# Nanobody mutations against a YdhG-like domain-containing protein from Micrococcales

Target: MTHGEQDVDEWLDLQTHDLIDGARAVRAAILRTVPDATESVKWQAPNFALDDDFATFSMRRPGTLQVILHTGAKPKPELPAIQVDDVGGRLKWASHNRAIVTFTSNQDVVESLPQFEKTVGAWVKSL

Starting nanobody, numbered sequentially along the chain: EVQLVESGGGLVQAGGSLRLFCAASGFLSARDWLAWLRQAPGKRREWVALIADEGVAIYADSVKDRFTISRDNAKNTVSLQMNSLKPEDTAIYFCARRGVGGGTLWGQGTQVTVSS

Predicted structure:
Amino acid sequence: MTHGEQDVDEWLDLQTHDLIDGARAVRAAILRTVPDATESVKWQAPNFALDDDFATFSMRRPGTLQVILHTGAKPKPELPAIQVDDVGGRLKWASHNRAIVTFTSNQDVVESLPQFEKTVGAWVKSL
Amino acid sequence: EVQLVESGGGLVQAGGSLRLFCAASGFLSARDWLAWLRQAPGKRREWVALIADEGVAIYADSVKDRFTISRDNAKNTVSLQMNSLKPEDTAIYFCARRGVGGGTLWGQGTQVTVSS
């Protein structure tokens, strides 16, 4: 556990969310796709960073897991130009540098993992 | 070169149990994900269970609480314990490996037949 930060494993163990198993799988997918990433709990959810944050979970709604892909909060002269293929329309873009992936069941997670990993890899490569 | 070989299939009465095994000939990274999928006659192949690093497991809704996926990295094996079997579980079961970057390697499959 890093100083002043809650361990993501401990945070996940306390949750009773319908998709908690899916959330553990999605977390594992991010970490194996981006092995240099660090993780933390921010905004009461798992969060992932390289130089800056790039992915944050949202588990506020029962039965829904969201991963918010973003470019972090550090001041930047120009925001990164994100280059990802959105095959199948899984990304819901909130802005040019912020997109949301939504999972609605553990089966949805399993079926989506291959494309999700490609999307995360491309997102990170664009940063 | 990695090859995957499934075993443990067979004929079983409804309500019974089987344990499937998948052995890898060659190197498996601890970061490789291992899965069981199945294909019933006339249906597309579907995911049954997935195990990622160090015991993170996820199951299809149709088998949750009845099937358990396990991984033994020292023996390069993955197994699927199947309890409370139903006729609809009849299928060819495939072991699969997903490496980082999306590559998938498949076994040849093992037949499971559940009689009523």

All structures and binding outcomes described here were computed, not measured.

## Round 1: I58L

When I58L was introduced into CDR2 of the starting binder, predicted binding improved. I58 had rested against target A25, N106 and V110, and leucine kept these contacts while also reaching D21. Branching farther from the backbone probably let an equally hydrophobic side chain cover more surface. This design became the running best.

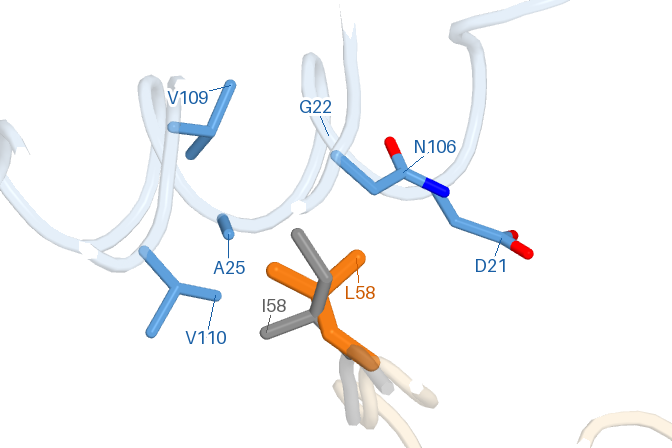
I58L near target D21, A25, N106 and V110, with the old side chain gray, the new one orange and target residues blue. Here and below, any dashes link polar atoms that lie close in one sampled model; some don't hold up in repeat predictions, and the text doesn't count them.

## Round 2: V56L and R98Y

The V56L/R98Y variant was predicted to bind better. In CDR3, tyrosine preserved the hydrogen bond from the binder's backbone to target R32 and the contact with P114. It also lay against target V110 and L113 and hydrogen-bonded to the V110 backbone. In CDR2, L56 kept target R24 but lost A25. Binder G101 gained a backbone hydrogen bond to target E117, while L58 lost N106 and V110.

An uncharged ring plausibly suited this nonpolar patch better than arginine, although the mutations were not tested separately. Both were carried forward.

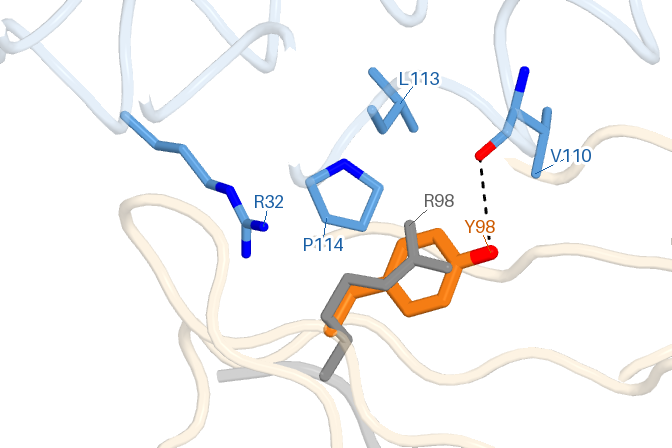
R98Y with target R32, V110, L113 and P114.

## Round 3: W33Y, G55P, L56T and Y98N

If W33Y, G55P, L56T and Y98N were made together, the binder was expected to bind far worse. In CDR1, W33 had covered target A28, A29, R32 and L113. In the altered pose, Y33 kept only L113 of these and hydrogen-bonded to E117. N98 lost tyrosine's contacts, T56 moved from target R24 to A25, and position 55 stayed off the interface. Reduced nonpolar coverage was a likely cause, and the running best stood.

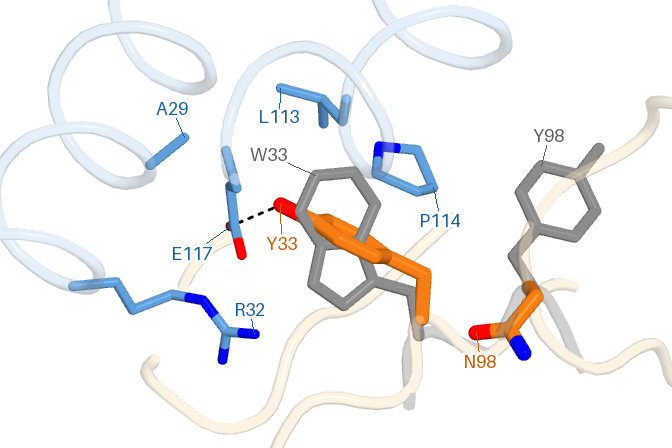
W33Y and Y98N near target A29, R32, L113, P114 and E117, with the old binder overlaid on the new pose.

## Round 4: R31L and Y98R

When R31L and Y98R were introduced into the running best, predicted binding declined. In CDR1, L31 retained a backbone hydrogen bond to target R32 but lost arginine's bond to that residue's backbone. R98 preserved tyrosine's hydrogen bonds and its contact with target P114, but no longer packed against V110 or L113. This suggested that nonpolar packing mattered at position 98, though R31L may have contributed. Neither mutation was kept.

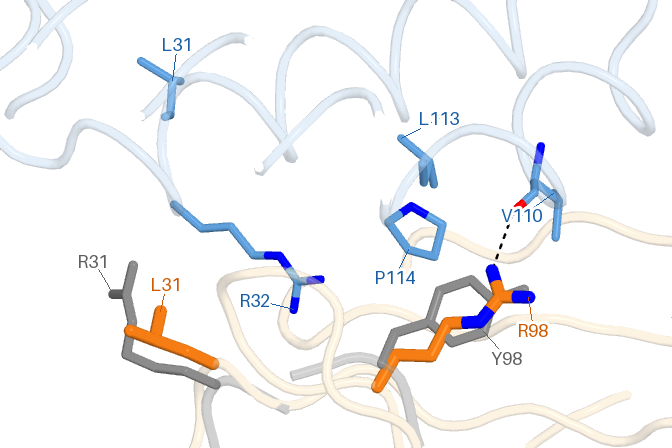
Y98R and R31L with target L31, R32, V110, L113 and P114.

## Round 5: R31G and D32T

The R31G/D32T variant was predicted to bind far worse. G31 kept only its backbone hydrogen bond to target R32, and binder position 32 grazed that arginine both before and after. Farther away, binder Y98 and G99 lost their backbone bonds to R32, and Y98 left L113, although W33 gained contacts with A25 and E117. A more flexible CDR1, or removal of a negative charge near the arginine, may have unsettled the interface. The pair was discarded.

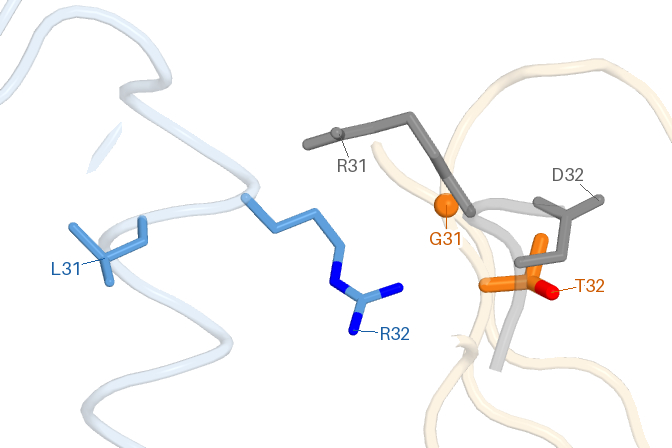
Binder mutations R31G and D32T beside target L31 and R32.

## Round 6: L50Q, L58I, V100E and G102A

With L50Q, L58I, V100E and G102A, the binder was expected to bind far worse. In CDR2, Q50 placed a polar amide against target V110, and I58 lost D21. In CDR3, E100 left target R32, which valine had contacted, and A102 lost glycine's faint contacts. The binder repositioned, and its E54 formed a salt bridge with target R32, but W33 left A28 and A29. The new ion pair apparently could not offset the lost packing, and the running best was retained.

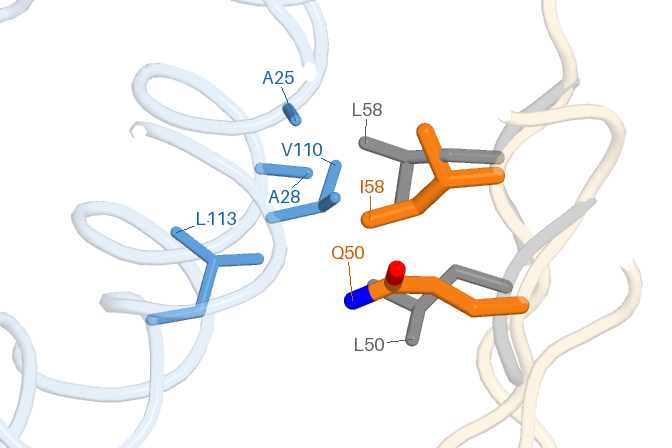
L58I and L50Q near target A25, A28, V110 and L113, with the old binder overlaid on the new pose.

## Round 7: L56M, Y98K, V100G and G101S

When L56M, Y98K, V100G and G101S were introduced, predicted binding fell sharply. M56 traded target R24 for A25, K98 only brushed V110 and P114, and G100 lost R32. Backbone hydrogen bonds from binder positions 98 and 99 to target R32, and from 101 to E117, also disappeared. CDR3 had largely disengaged, which probably explained the decline, though no single mutation could be blamed. None was carried forward.

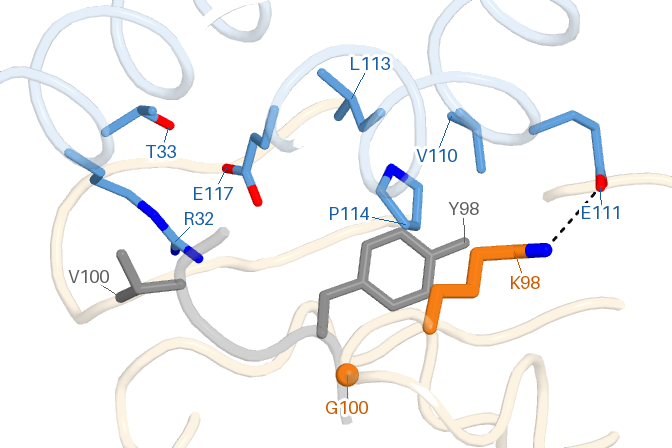
Y98K and V100G near target R32, V110, L113, P114 and E117.

## Round 8: G99A and G101S

The G99A/G101S variant was predicted to bind worse. The CDR3 glycines had formed backbone hydrogen bonds to target R32 and E117, respectively, and neither replacement did so. The binder settled differently, with W33 leaving target A28 for P114 and E117. Glycine may have allowed a close approach or loop shape that side chains hindered. The running best was unchanged.

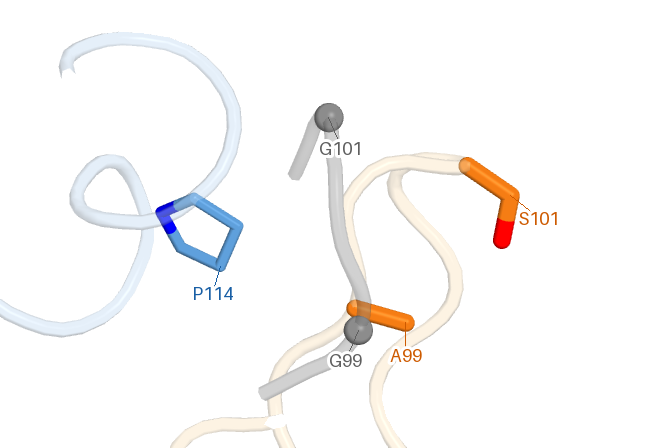
G101S and G99A with target P114, the old binder overlaid on the new pose.

## Round 9: A30D, L56V, G103N and T104V

If A30D, L56V, G103N and T104V were made, the binder was expected to bind about equally well. Positions 30 in CDR1 and 103 in CDR3 remained clear of the target. The shorter V56 lost target R24, and L58 lost A25. In CDR3, however, V104 packed against target P114, which threonine had only skimmed, and G102 gained a backbone hydrogen bond to E117. Gains and losses may have cancelled, and the set was not adopted.

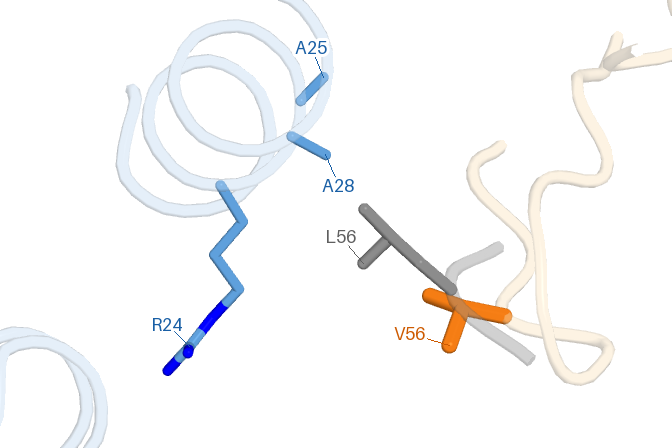
L56V with target R24, A25 and A28.

## Round 10: W33Q

When W33Q alone was introduced, predicted binding declined steeply. Tryptophan had spanned target A28, A29, R32 and L113, whereas glutamine touched only R32. The small alanines and the leucine offered a nonpolar bed for a broad ring, which a flexible, polar side chain apparently could not fill. W33 was retained.

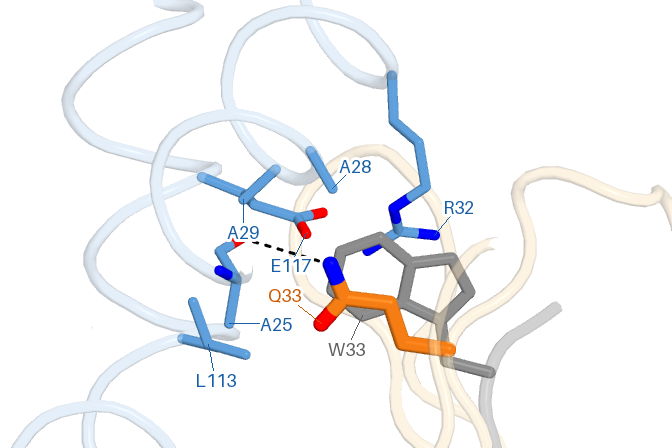
W33Q among target A28, A29, R32 and L113.

## Round 11: R31Q, W33Q, G101H and G102F

The variant carrying R31Q, W33Q, G101H and G102F was predicted to bind far worse. No reliable binding arrangement emerged, so its contacts could not be assessed. It replaced residues that had hydrogen-bonded to target R32 and E117 and added bulk to CDR3, but W33Q might have been enough, given its effect alone. The running best stood.

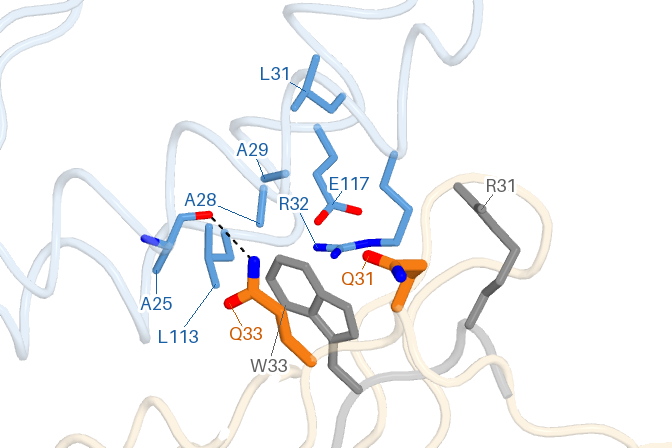
W33Q and R31Q with target A28, A29, L31, R32 and L113.

## Round 12: L56Y

With L56Y, the binder was expected to bind far worse. Leucine had lain against target R24, whereas tyrosine contacted A28 and R32 in a rearranged complex. Binder Y98 lost its backbone bond to target R32 and its contact with L113, and binder D61 approached the like-charged target D21. The bulky ring probably displaced the binder from a better fit. L56 was kept.

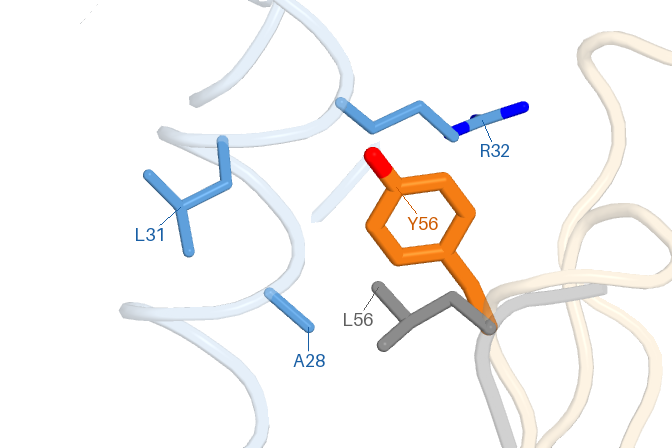
L56Y near target A28, L31 and R32, with the old binder overlaid on the new pose.

## Round 13: R31K and W33F

When R31K and W33F were introduced, predicted binding improved. F33 covered target A28, A29, R32 and L113, as tryptophan had. K31 preserved the positive charge and its own backbone hydrogen bond to target R32, but lost the bond to that residue's backbone. A compact, wholly nonpolar ring may have fitted more comfortably, but the contacts did not explain the gain. Both mutations entered the running best.

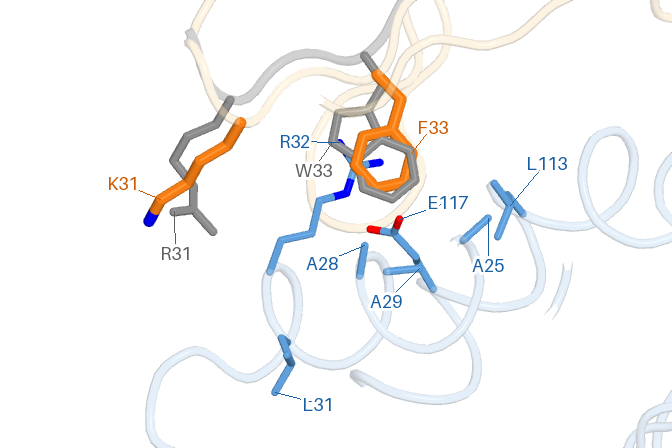
W33F and R31K with target A28, A29, L31, R32 and L113.

## Round 14: F33H

The F33H variant was predicted to bind far worse. Histidine held on to target R32 but lost A28, A29 and L113, much as glutamine had. Aromaticity alone therefore seemed insufficient, with the patch favoring a larger, more hydrophobic ring. F33 was retained.

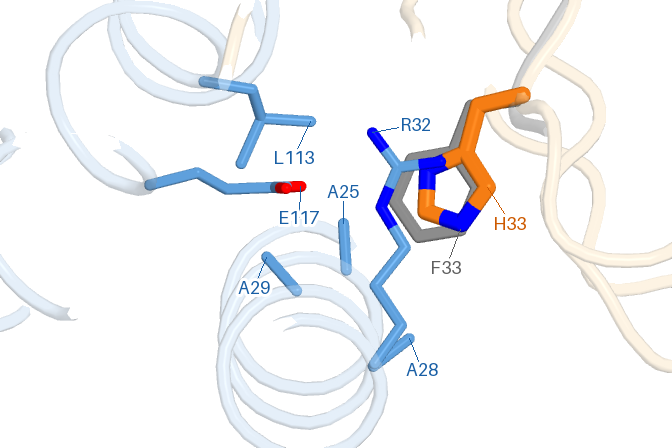
F33H among target A28, A29, R32 and L113.

## Round 15: D32T and F33P

If D32T and F33P were made, the binder was expected to bind far worse. P33 reached only target R32, and T32 lost aspartate's light contact with it. Binder Y98 also lost its backbone bond to that arginine. Proline was probably too small to replace the phenyl ring and may have distorted CDR1, although D32T could have contributed. Neither was kept.

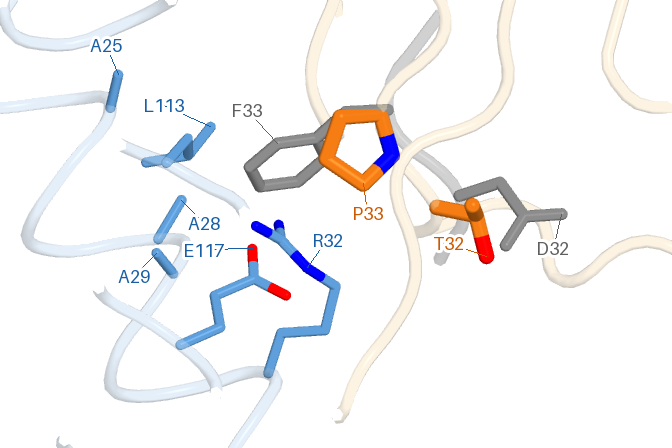
Binder mutations F33P and D32T near target A28, A29, R32 and L113.

## Round 16: L34M, A52V, A57K and T104V

When L34M, A52V, A57K and T104V were introduced, predicted binding improved. In CDR2, V52 reached target A25, where alanine had made no lasting contact, and V104 again settled against P114. Positions 34 in CDR1 and 57 in CDR2 stayed off the target, and a salt bridge between binder K64 and target D21 was lost. The valines' added nonpolar packing was a plausible cause, though neither was tested alone. All four mutations were carried forward.

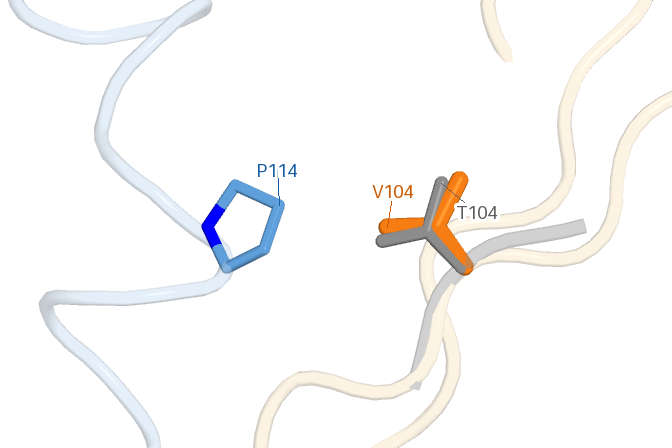
T104V beside target P114.

## Round 17: A30S and G103N

The A30S/G103N variant was predicted to bind about as well as the running best. Neither position engaged the target before or after, which probably explained their tolerance of polar replacements. A new salt bridge between binder R44 and target E111 brought no evident benefit, and the pair was not adopted.

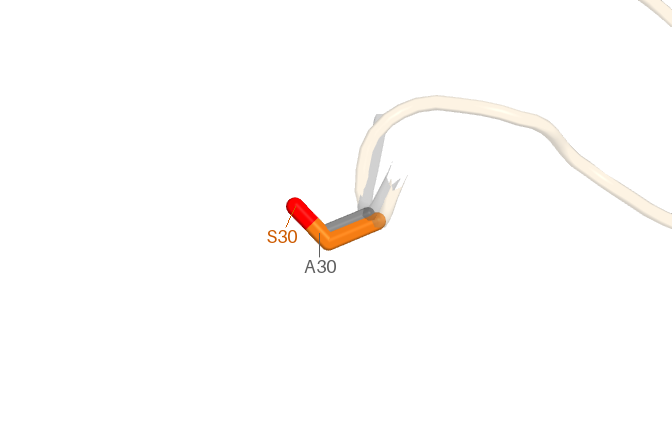
A30S, with no target residue close enough to be drawn.

## Round 18: Y98L and V100A

With Y98L and V100A, the binder was expected to bind about equally well. L98 lost tyrosine's packing and hydrogen bond at target V110, but kept L113, P114 and the backbone bond to R32. A100 contacted target R32, as valine had. Position 98 thus appeared to need hydrophobic bulk more than a ring or hydroxyl. The running best was retained.

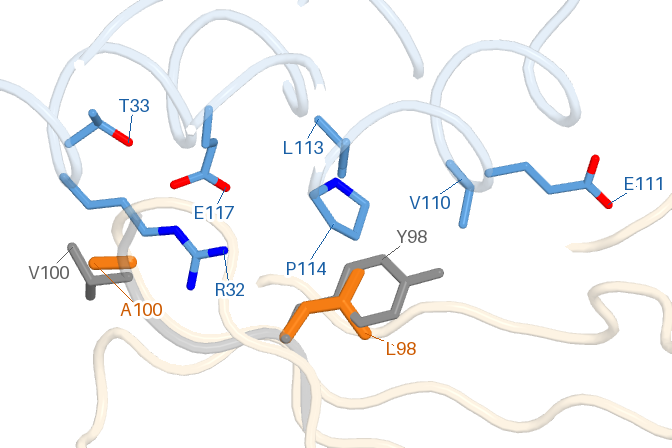
Y98L and V100A near target R32, V110, L113 and P114.

## Final design and target preferences

The best design came from round 16 and carried R31K, W33F, L34M, A52V, V56L, A57K, I58L, Y98 in place of R98, and T104V. It was predicted to bind far better than the starting nanobody, with a confidently modelled interface.

Final sequence: EVQLVESGGGLVQAGGSLRLFCAASGFLSAKDFMAWLRQAPGKRREWVALIVDEGLKLYADSVKDRFTISRDNAKNTVSLQMNSLKPEDTAIYFCARYGVGGGVLWGQGTQVTVSS

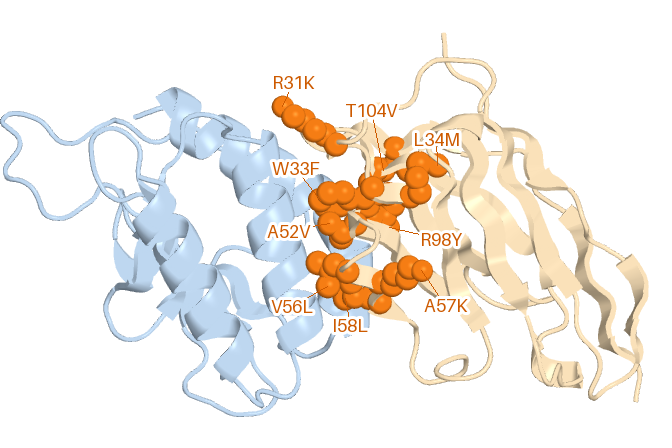
The final complex, with the target pale blue, the binder pale orange and side chains that differ from the start as orange spheres.

The predictions favored nonpolar coverage of the target's helical face. The clearest requirement was a large hydrophobic ring, phenylalanine or tryptophan, at binder position 33 over target A28, A29, R32 and L113. Position 98 suited tyrosine or leucine against target L113 and P114. Around this core, the best design placed binder V52, L56 and L58 along target D21, R24 and A25, framework W47 and CDR2 L50 against V110, and V104 against P114.

Target R32 accepted backbone hydrogen bonds from binder positions 31, 98 and 99, and target E117 engaged the backbone of 101. The predictions favored keeping G99 and G101, with valine or alanine at 100, while positions 30 and 103 tolerated change.

They disfavored glutamine or histidine at binder position 33 and tyrosine at 56. With less certainty, because other mutations accompanied them, they also argued against tyrosine or proline at 33, asparagine or a positive charge at 98, and threonine in place of D32. New salt bridges appeared to be no substitute for nonpolar packing and backbone hydrogen bonds.